# Side-chain preferences of a minibinder against phage lysozyme

The target is a phage lysozyme, an enzyme of the kind that breaks down bacterial cell walls. The binding site is a largely helical surface with short loops, mixing hydrophobic, polar and charged residues.

Target sequence: MGNYDAAALKAELTRDEGRRSRIYVDTVGKVSGGIGRNLTDKGFRDNEIDLMYQNDIAETEAWLDRNLPWWRSLDPVRQRVMMNMAFNMQGKLLTFVNTLAAIKRGDYAAAADGMLASKWASQVGARATRLASMMRSGA

Starting minibinder, 64 residues: MADRERLRMPEREYRRLRRLLVERGDVDAAERALNRFLRRQGFDNADYAVELEEDNEIELSRLR

Here is the predicted structure of the unmutated complex.
Amino acid sequence: MGNYDAAALKAELTRDEGRRSRIYVDTVGKVSGGIGRNLTDKGFRDNEIDLMYQNDIAETEAWLDRNLPWWRSLDPVRQRVMMNMAFNMQGKLLTFVNTLAAIKRGDYAAAADGMLASKWASQVGARATRLASMMRSGA
Amino acid sequence: MADRERLRMPEREYRRLRRLLVERGDVDAAERALNRFLRRQGFDNADYAVELEEDNEIELSRLR
Repeated sequence: MGNYDAAALKAELTRDEGRRSRIYVDTVGKVSGGIGRNLTDKGFRDNEIDLMYQNDIAETEAWLDRNLPWWRSLDPVRQRVMMNMAFNMQGKLLTFVNTLAAIKRGDYAAAADGMLASKWASQVGARATRLASMMRSGA
Repeated sequence: MADRERLRMPEREYRRLRRLLVERGDVDAAERALNRFLRRQGFDNADYAVELEEDNEIELSRLR
């Protein structure tokens, strides 16, 4: 299809545009990243979003496996609650001392109460209400 | 009464609690250490959800 050397072009564009894992604002005020991607105007494609999500989920699972490995023993609904909370707050989840202990021992009413009373709940609103309902009921 | 309250833990006790959680993942031991501190301060641990904060503090949120 193309008449040009794709590997040479990639090297040239990487040199000329940079390879940036963090966003920056260019000289005309556009948020950019990657290899010269104007994110303000172009954003992300669906397949790029899906890949970022896959990576973010893998990271969240690894974090839970390392820090709260008993999460795998919960029923599937409560596993999704743990993943949602960890995805949102990661390291801050560990600060929920007695709420986490309640989850581990299966006292889901106490766990849901702790989730709703938290500072996190006041910050995220309806998200906390839905997750606490799932924690309490398993549905 | 206020819905949330902050208490300062002795530095050594706070550091141990944090290590139990972060380095060991021992949620049960961490809860036991927390409950010992709360009882010394006159709090019924069944009435509060607790979050760790910076500067050796914990935040108590009343469950009702």

In the starting design, the binder's second helix lies against target residues including A101, K104 and R105. Its second strand runs along target T95 to N98, and its sheet also meets target G114 to K119. All structures and outcomes here come from computation, and none from measurement.

Each variant is made from the reference, the best design so far, and its mutations are carried forward only where stated. Mutated residues always belong to the binder.

## A49S + L52M

Both mutations fall in the second strand, where A49 rests on target G114, and L52 touches target T95 and V97 while pairing its backbone with T95. Predicted affinity after A49S + L52M stands below that of the reference. S49 hydrogen-bonds to the G114 backbone and M52 keeps the leucine's contacts, so the contacts neither explain the decline nor assign it to one mutation.

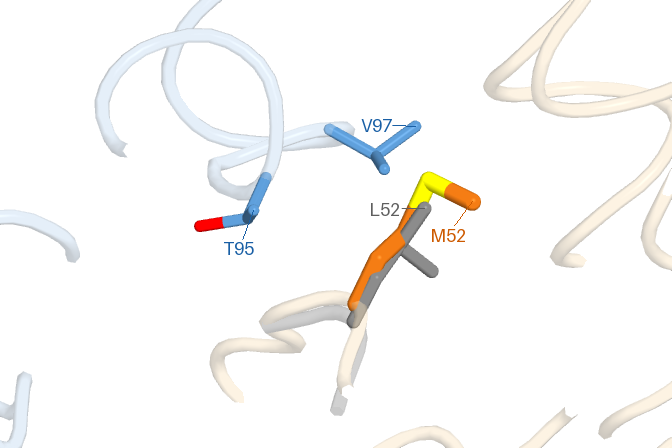
L52M beside target T95 and V97, with the old side chain in gray, the new one in orange and target residues in blue. These views use one predicted model apiece and draw its polar contacts as dashes; the discussion ignores those that don't recur across predictions.

## S61H

S61, in the third strand, lies against target A117 and hydrogen-bonds to its backbone. Introducing S61H gives a decline in predicted binding. The histidine keeps both contacts and reaches target S118, but binder R4 loses its hydrogen bonds to the A117 and S118 backbones. In this setting, the ring may cost more than it contributes.

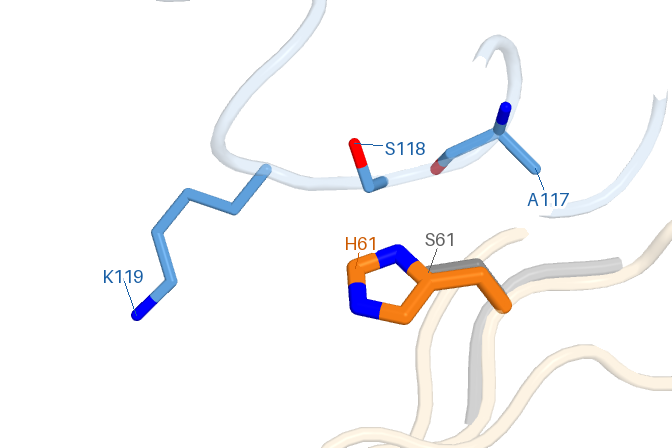
S61H with target A117, S118 and K119.

## L52N

L52N puts a polar amide in place of the leucine that meets target T95 and V97. Against the reference, it is predicted to be far worse. The binder cannot be placed reliably, so there are no new contacts to read. Asparagine plausibly suits both the strand and this nonpolar patch poorly.

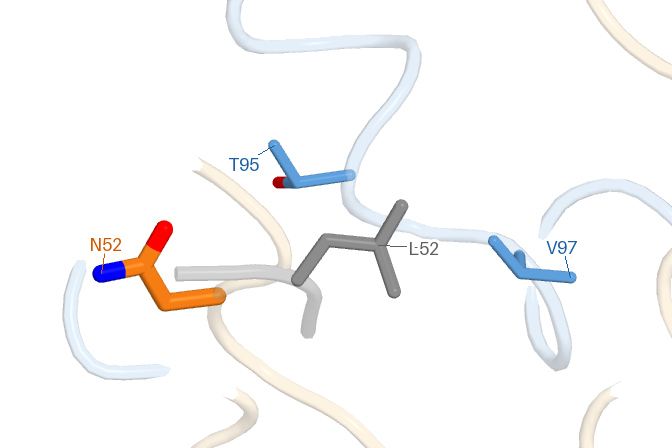
L52N with target T95 and V97.

## E51L

E51, in the second strand, lies against target F96 and S118 and hydrogen-bonds to the backbone of target K119. If we introduce E51L, we see looser modelled binding. Leucine preserves the packing but loses the hydrogen bond, and binder E59 loses its salt bridge to K119. The carboxylate may help hold this part of the interface in position.

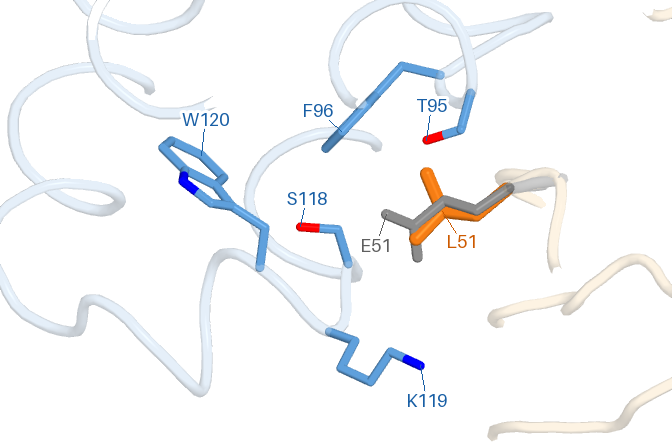
E51L with target F96, S118 and K119.

## E31A

E31, on the second helix, touches target N98 and A101 and forms a salt bridge with target R105. E31A is expected to weaken binding greatly. No dependable arrangement of the complex emerges. Alanine removes both the charge and most of the side chain, and either could matter.

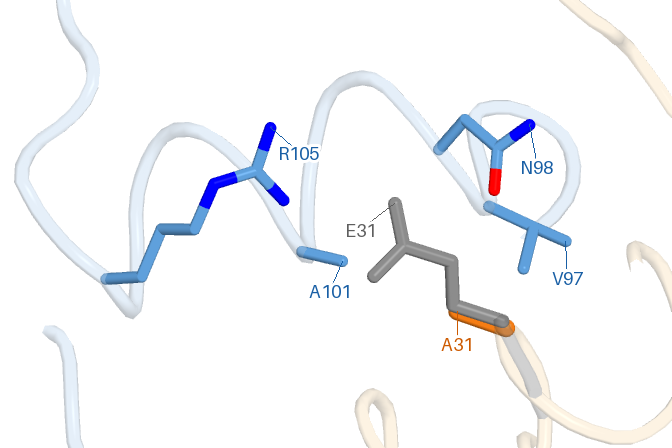
E31A with target N98, A101 and R105.

## E31F

E31F exchanges the same glutamate, the partner of target R105, for an aromatic ring. Computed affinity stands far below that of the reference. F31 still touches target N98 and A101, but the salt bridge is gone, and binder V50 loses a hydrogen bond to N98 as binder N45 gains one. Bulk apparently cannot substitute for an acidic group.

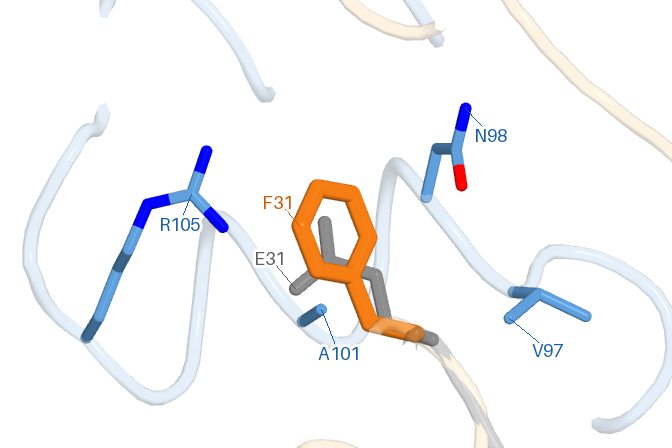
E31F with target N98, A101 and R105.

## E31K

E31K reverses the charge that faces target R105. The result is a steep decline in predicted binding. The model settles on no trustworthy placement, though repulsion between lysine and R105 is a reasonable inference.

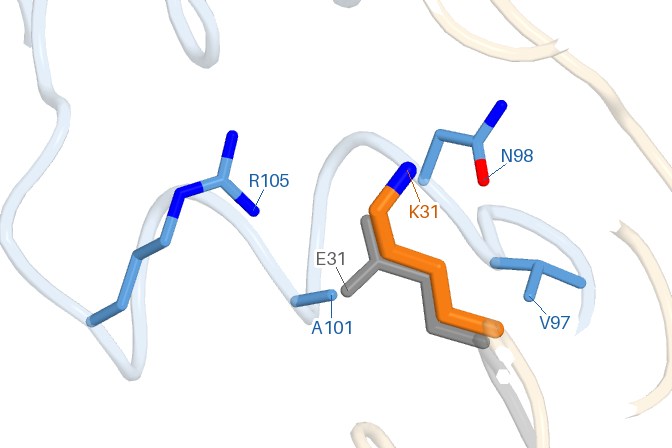
E31K with target N98, A101 and R105.

## E59P

E59, in the third strand, forms a salt bridge with target K119. Relative to the reference, E59P is computed to be much worse. Proline makes no lasting target contact, and binder E53 also loses its salt bridge to K119. Because proline lacks an amide hydrogen and restricts the backbone, it probably distorts the sheet.

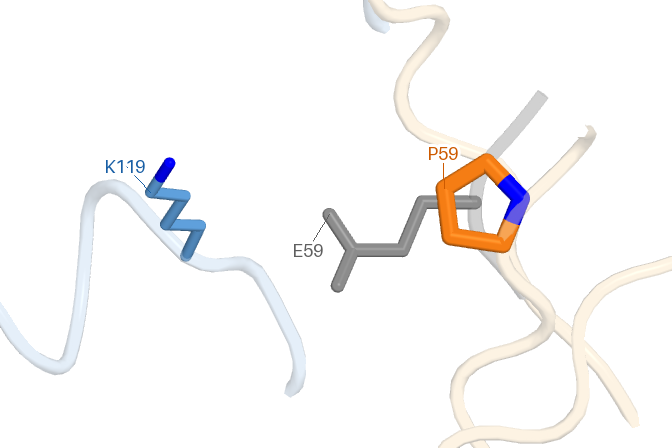
E59P with target K119.

## A49H + S61H

Histidines replace two small residues of the sheet, A49 against target G114 and S61 against target A117. If we introduce both, we see tighter predicted binding, and this variant becomes the reference.

H49 contacts target F96, G114, A117 and S118, and hydrogen-bonds to target T99 and the G114 backbone. H61 extends to target S118 and K119, while binder R4 again loses its bonds to the target backbone. Since S61H alone is unfavorable, the gain probably comes from H49 filling a partly polar hollow, whether by itself or together with H61.

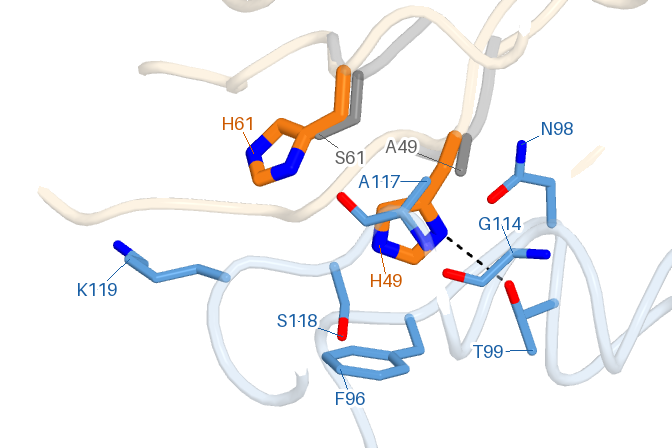
A49H + S61H with target F96, T99, G114, A117, S118 and K119.

## E51D

E51D shortens the side chain that lies on target F96 and S118 and bonds to the target K119 backbone. The prediction is that it weakens binding sharply. D51 keeps the hydrogen bond but loses the packing, and binder Y48 and V50 lose their backbone bonds to target N98. Taken with E51L, this suggests that the position needs both length and a polar tip.

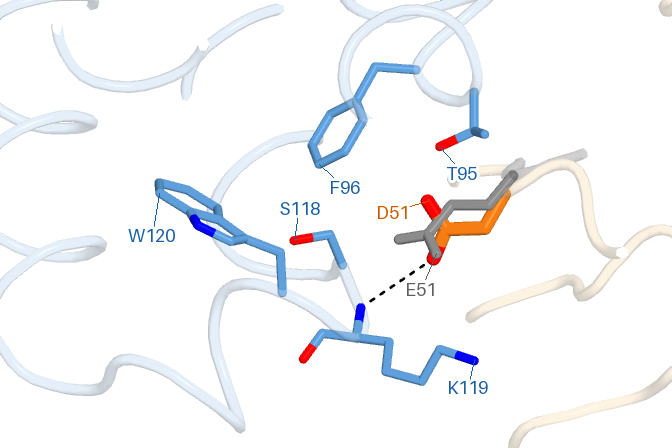
E51D with target F96, S118 and K119.

## H49S

H49S removes the ring seated among target F96, T99, G114, A117 and S118. Predicted affinity falls far below that of the reference. Serine only grazes target N98, T99 and G114, and binder Y48 loses its backbone bond to N98. With H61 unchanged, this variant supports a major contribution from H49.

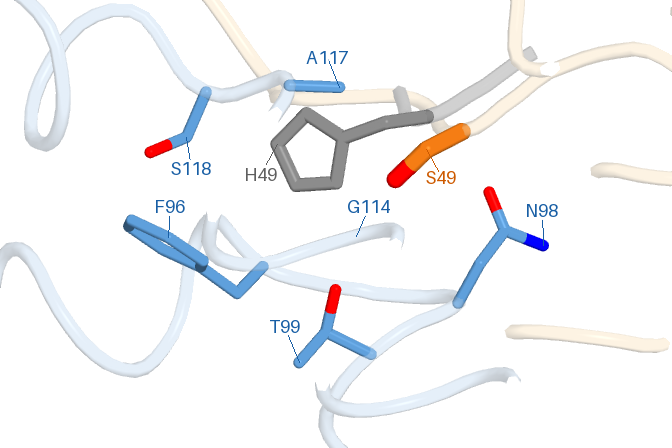
H49S with target F96, T99, G114, A117 and S118.

## L34A

L34, on the second helix, rests against target V97. Introducing L34A brings an improvement in modelled binding, and the mutation joins the reference. Alanine scarcely reaches V97, but binder L21 and V22 now meet target L94, and binder V50 pairs its backbone with V97. Although binder E51 and L52 lose some packing, the smaller residue seems to let the binder settle more favorably.

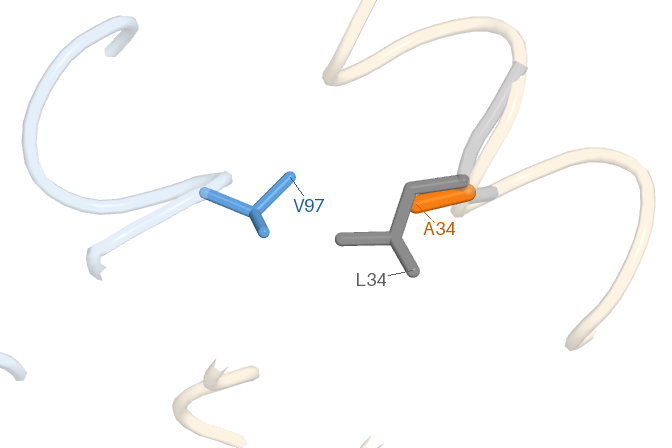
L34A with target V97.

## E31R

E31R places arginine where glutamate touches target N98 and A101 and pairs with target R105. Against the reference, the predicted outcome is far worse. R31 retains the A101 contact but brings positive charge close to R105, and binder V50 loses its backbone bond to N98. Repulsion is the likely cause, as with lysine.

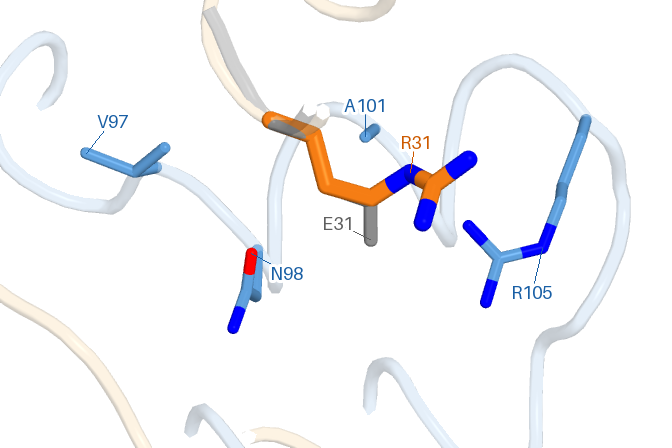
E31R with target N98, A101 and R105.

## A30K

A30, on the second helix, makes only glancing contact with target V97. With A30K, we see much looser computed binding. Lysine lies against V97 and hydrogen-bonds to the target L94 backbone, but binder L21 loses contact with V97, and binder V22 with L94. The long side chain may wedge the first helix away.

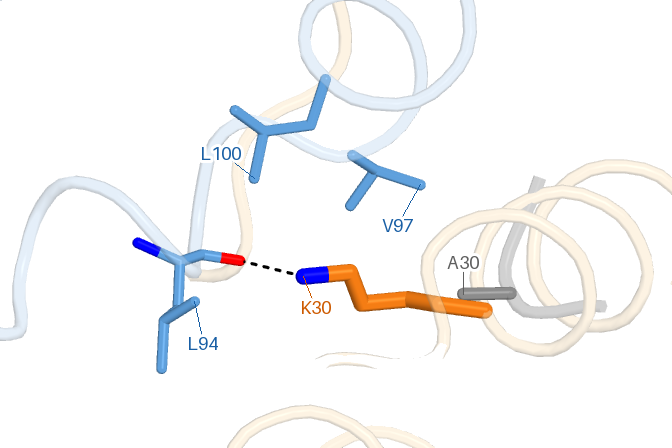
A30K with target L94, V97 and L100.

## L63V

L63, in the terminal loop, touches target D113. L63V is expected to leave binding about the same, and the reference keeps leucine. Valine makes the same contact, suggesting that this peripheral position accepts either shape.

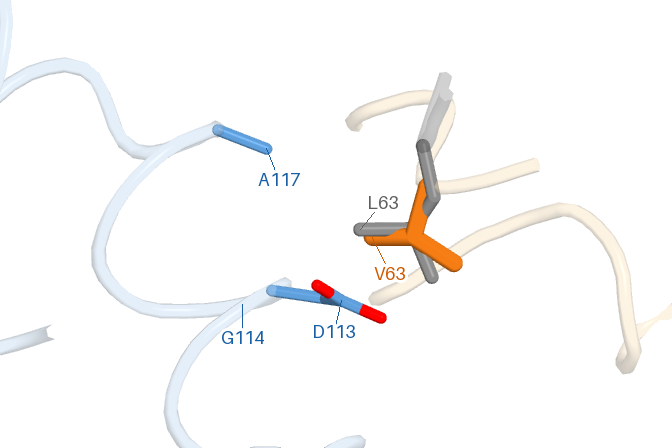
L63V with target D113, G114 and A117.

## E31D + E59M

These mutations alter two salt-bridging residues, E31 opposite target R105 and E59 opposite target K119. Predicted affinity stands roughly level with that of the reference, which is retained. D31 still touches target N98 and A101, M59 has no persistent target contact, and both bridges are absent.

Unless the mutations offset each other, neither bridge is essential. Negative charge near R105 may be enough at position 31, and the cost of E59P more likely reflects proline itself.

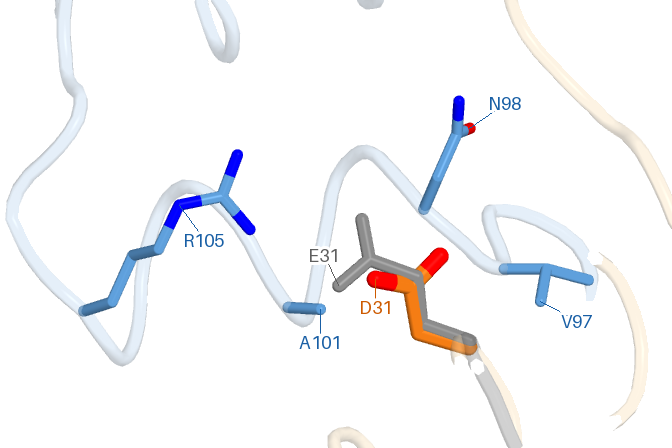
E31D with target N98, A101 and R105.

## N45I

N45, in the loop before the second strand, only brushes target N98. Introducing N45I improves predicted binding, and the variant becomes the reference. I45 packs against N98 and forms a backbone hydrogen bond to it. The branched side chain may steady the loop where both contacts are possible.

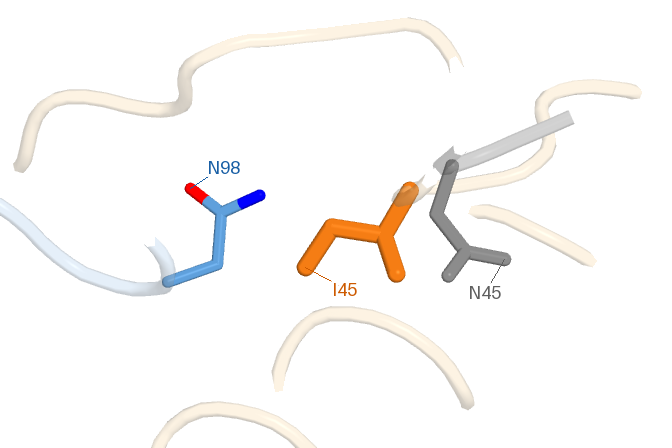
N45I with target N98.

## R4E + H49L

R4, in the first strand, now hydrogen-bonds to target S122, while H49 fills the hollow beside target F96, T99 and G114. Compared with the reference, R4E + H49L is computed to be worse. E4 makes no stable target contact. L49 keeps its packing with target G114, A117 and S118 but loses F96 and the histidine's hydrogen bonds, and binder H61 also loses packing. The missing polar contacts may explain the decline, but the share of each mutation is unresolved.

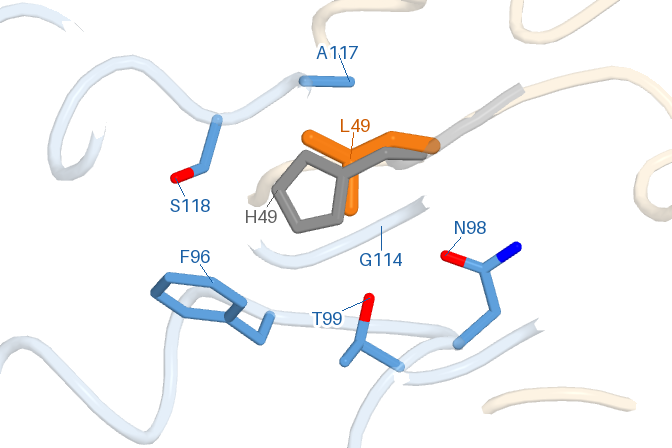
H49L with target F96, T99, G114, A117 and S118.

## V50K

V50, in the second strand, lies against target V97 and N98 and makes backbone hydrogen bonds to both. V50K is predicted to weaken binding greatly. Lysine keeps those bonds but no longer packs against V97, and binder I45 and Y48 lose their hold on N98. A compact hydrophobic residue probably supports this whole group of contacts.

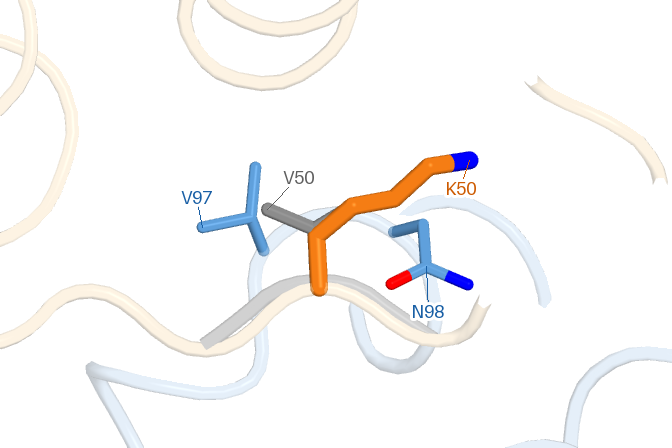
V50K with target V97 and N98.

## L34A + N45I + A49H + S61H

The best design overall carries these four mutations. It is predicted to bind far better than the starting design, and its interface is modelled with confidence.

Final sequence: MADRERLRMPEREYRRLRRLLVERGDVDAAERAANRFLRRQGFDIADYHVELEEDNEIELHRLR

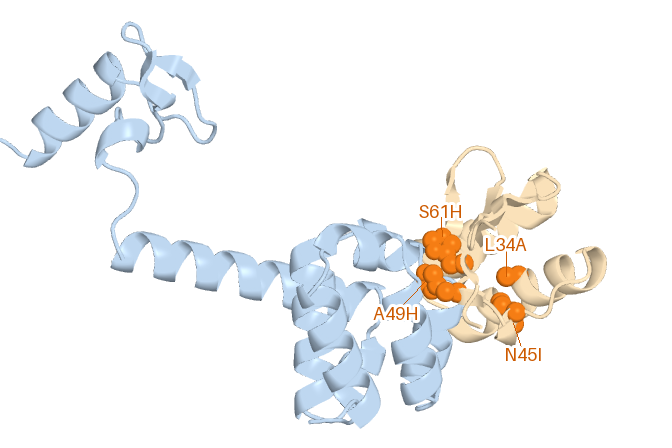
The whole final complex, with the target in pale blue, the binder in pale orange and side chains that differ from the start as orange spheres.

## What this target wants from a binder

The predictions favor an interface centred on the binder's second strand, whose backbone bonds to target T95, V97 and N98. Along it, they prefer histidine at 49 for combined packing and hydrogen bonding, valine at 50, glutamate at 51 for its reach and polar tip, and leucine at 52. Isoleucine at 45 extends the contact with target N98. Histidine at 61 is supported only in the company of H49.

On the binder's second helix, the predictions favor small residues at 30 and 34, apparently leaving room for the first helix to reach target L94, and an acidic residue at 31 facing target R105. Binder positions 59 and 63 appear more permissive.

The changes to avoid, by these predictions, are a positive or nonpolar residue at 31, lysine at 30 or 50, serine at 49, a shorter or nonpolar side chain at 51, asparagine at 52 and proline at 59.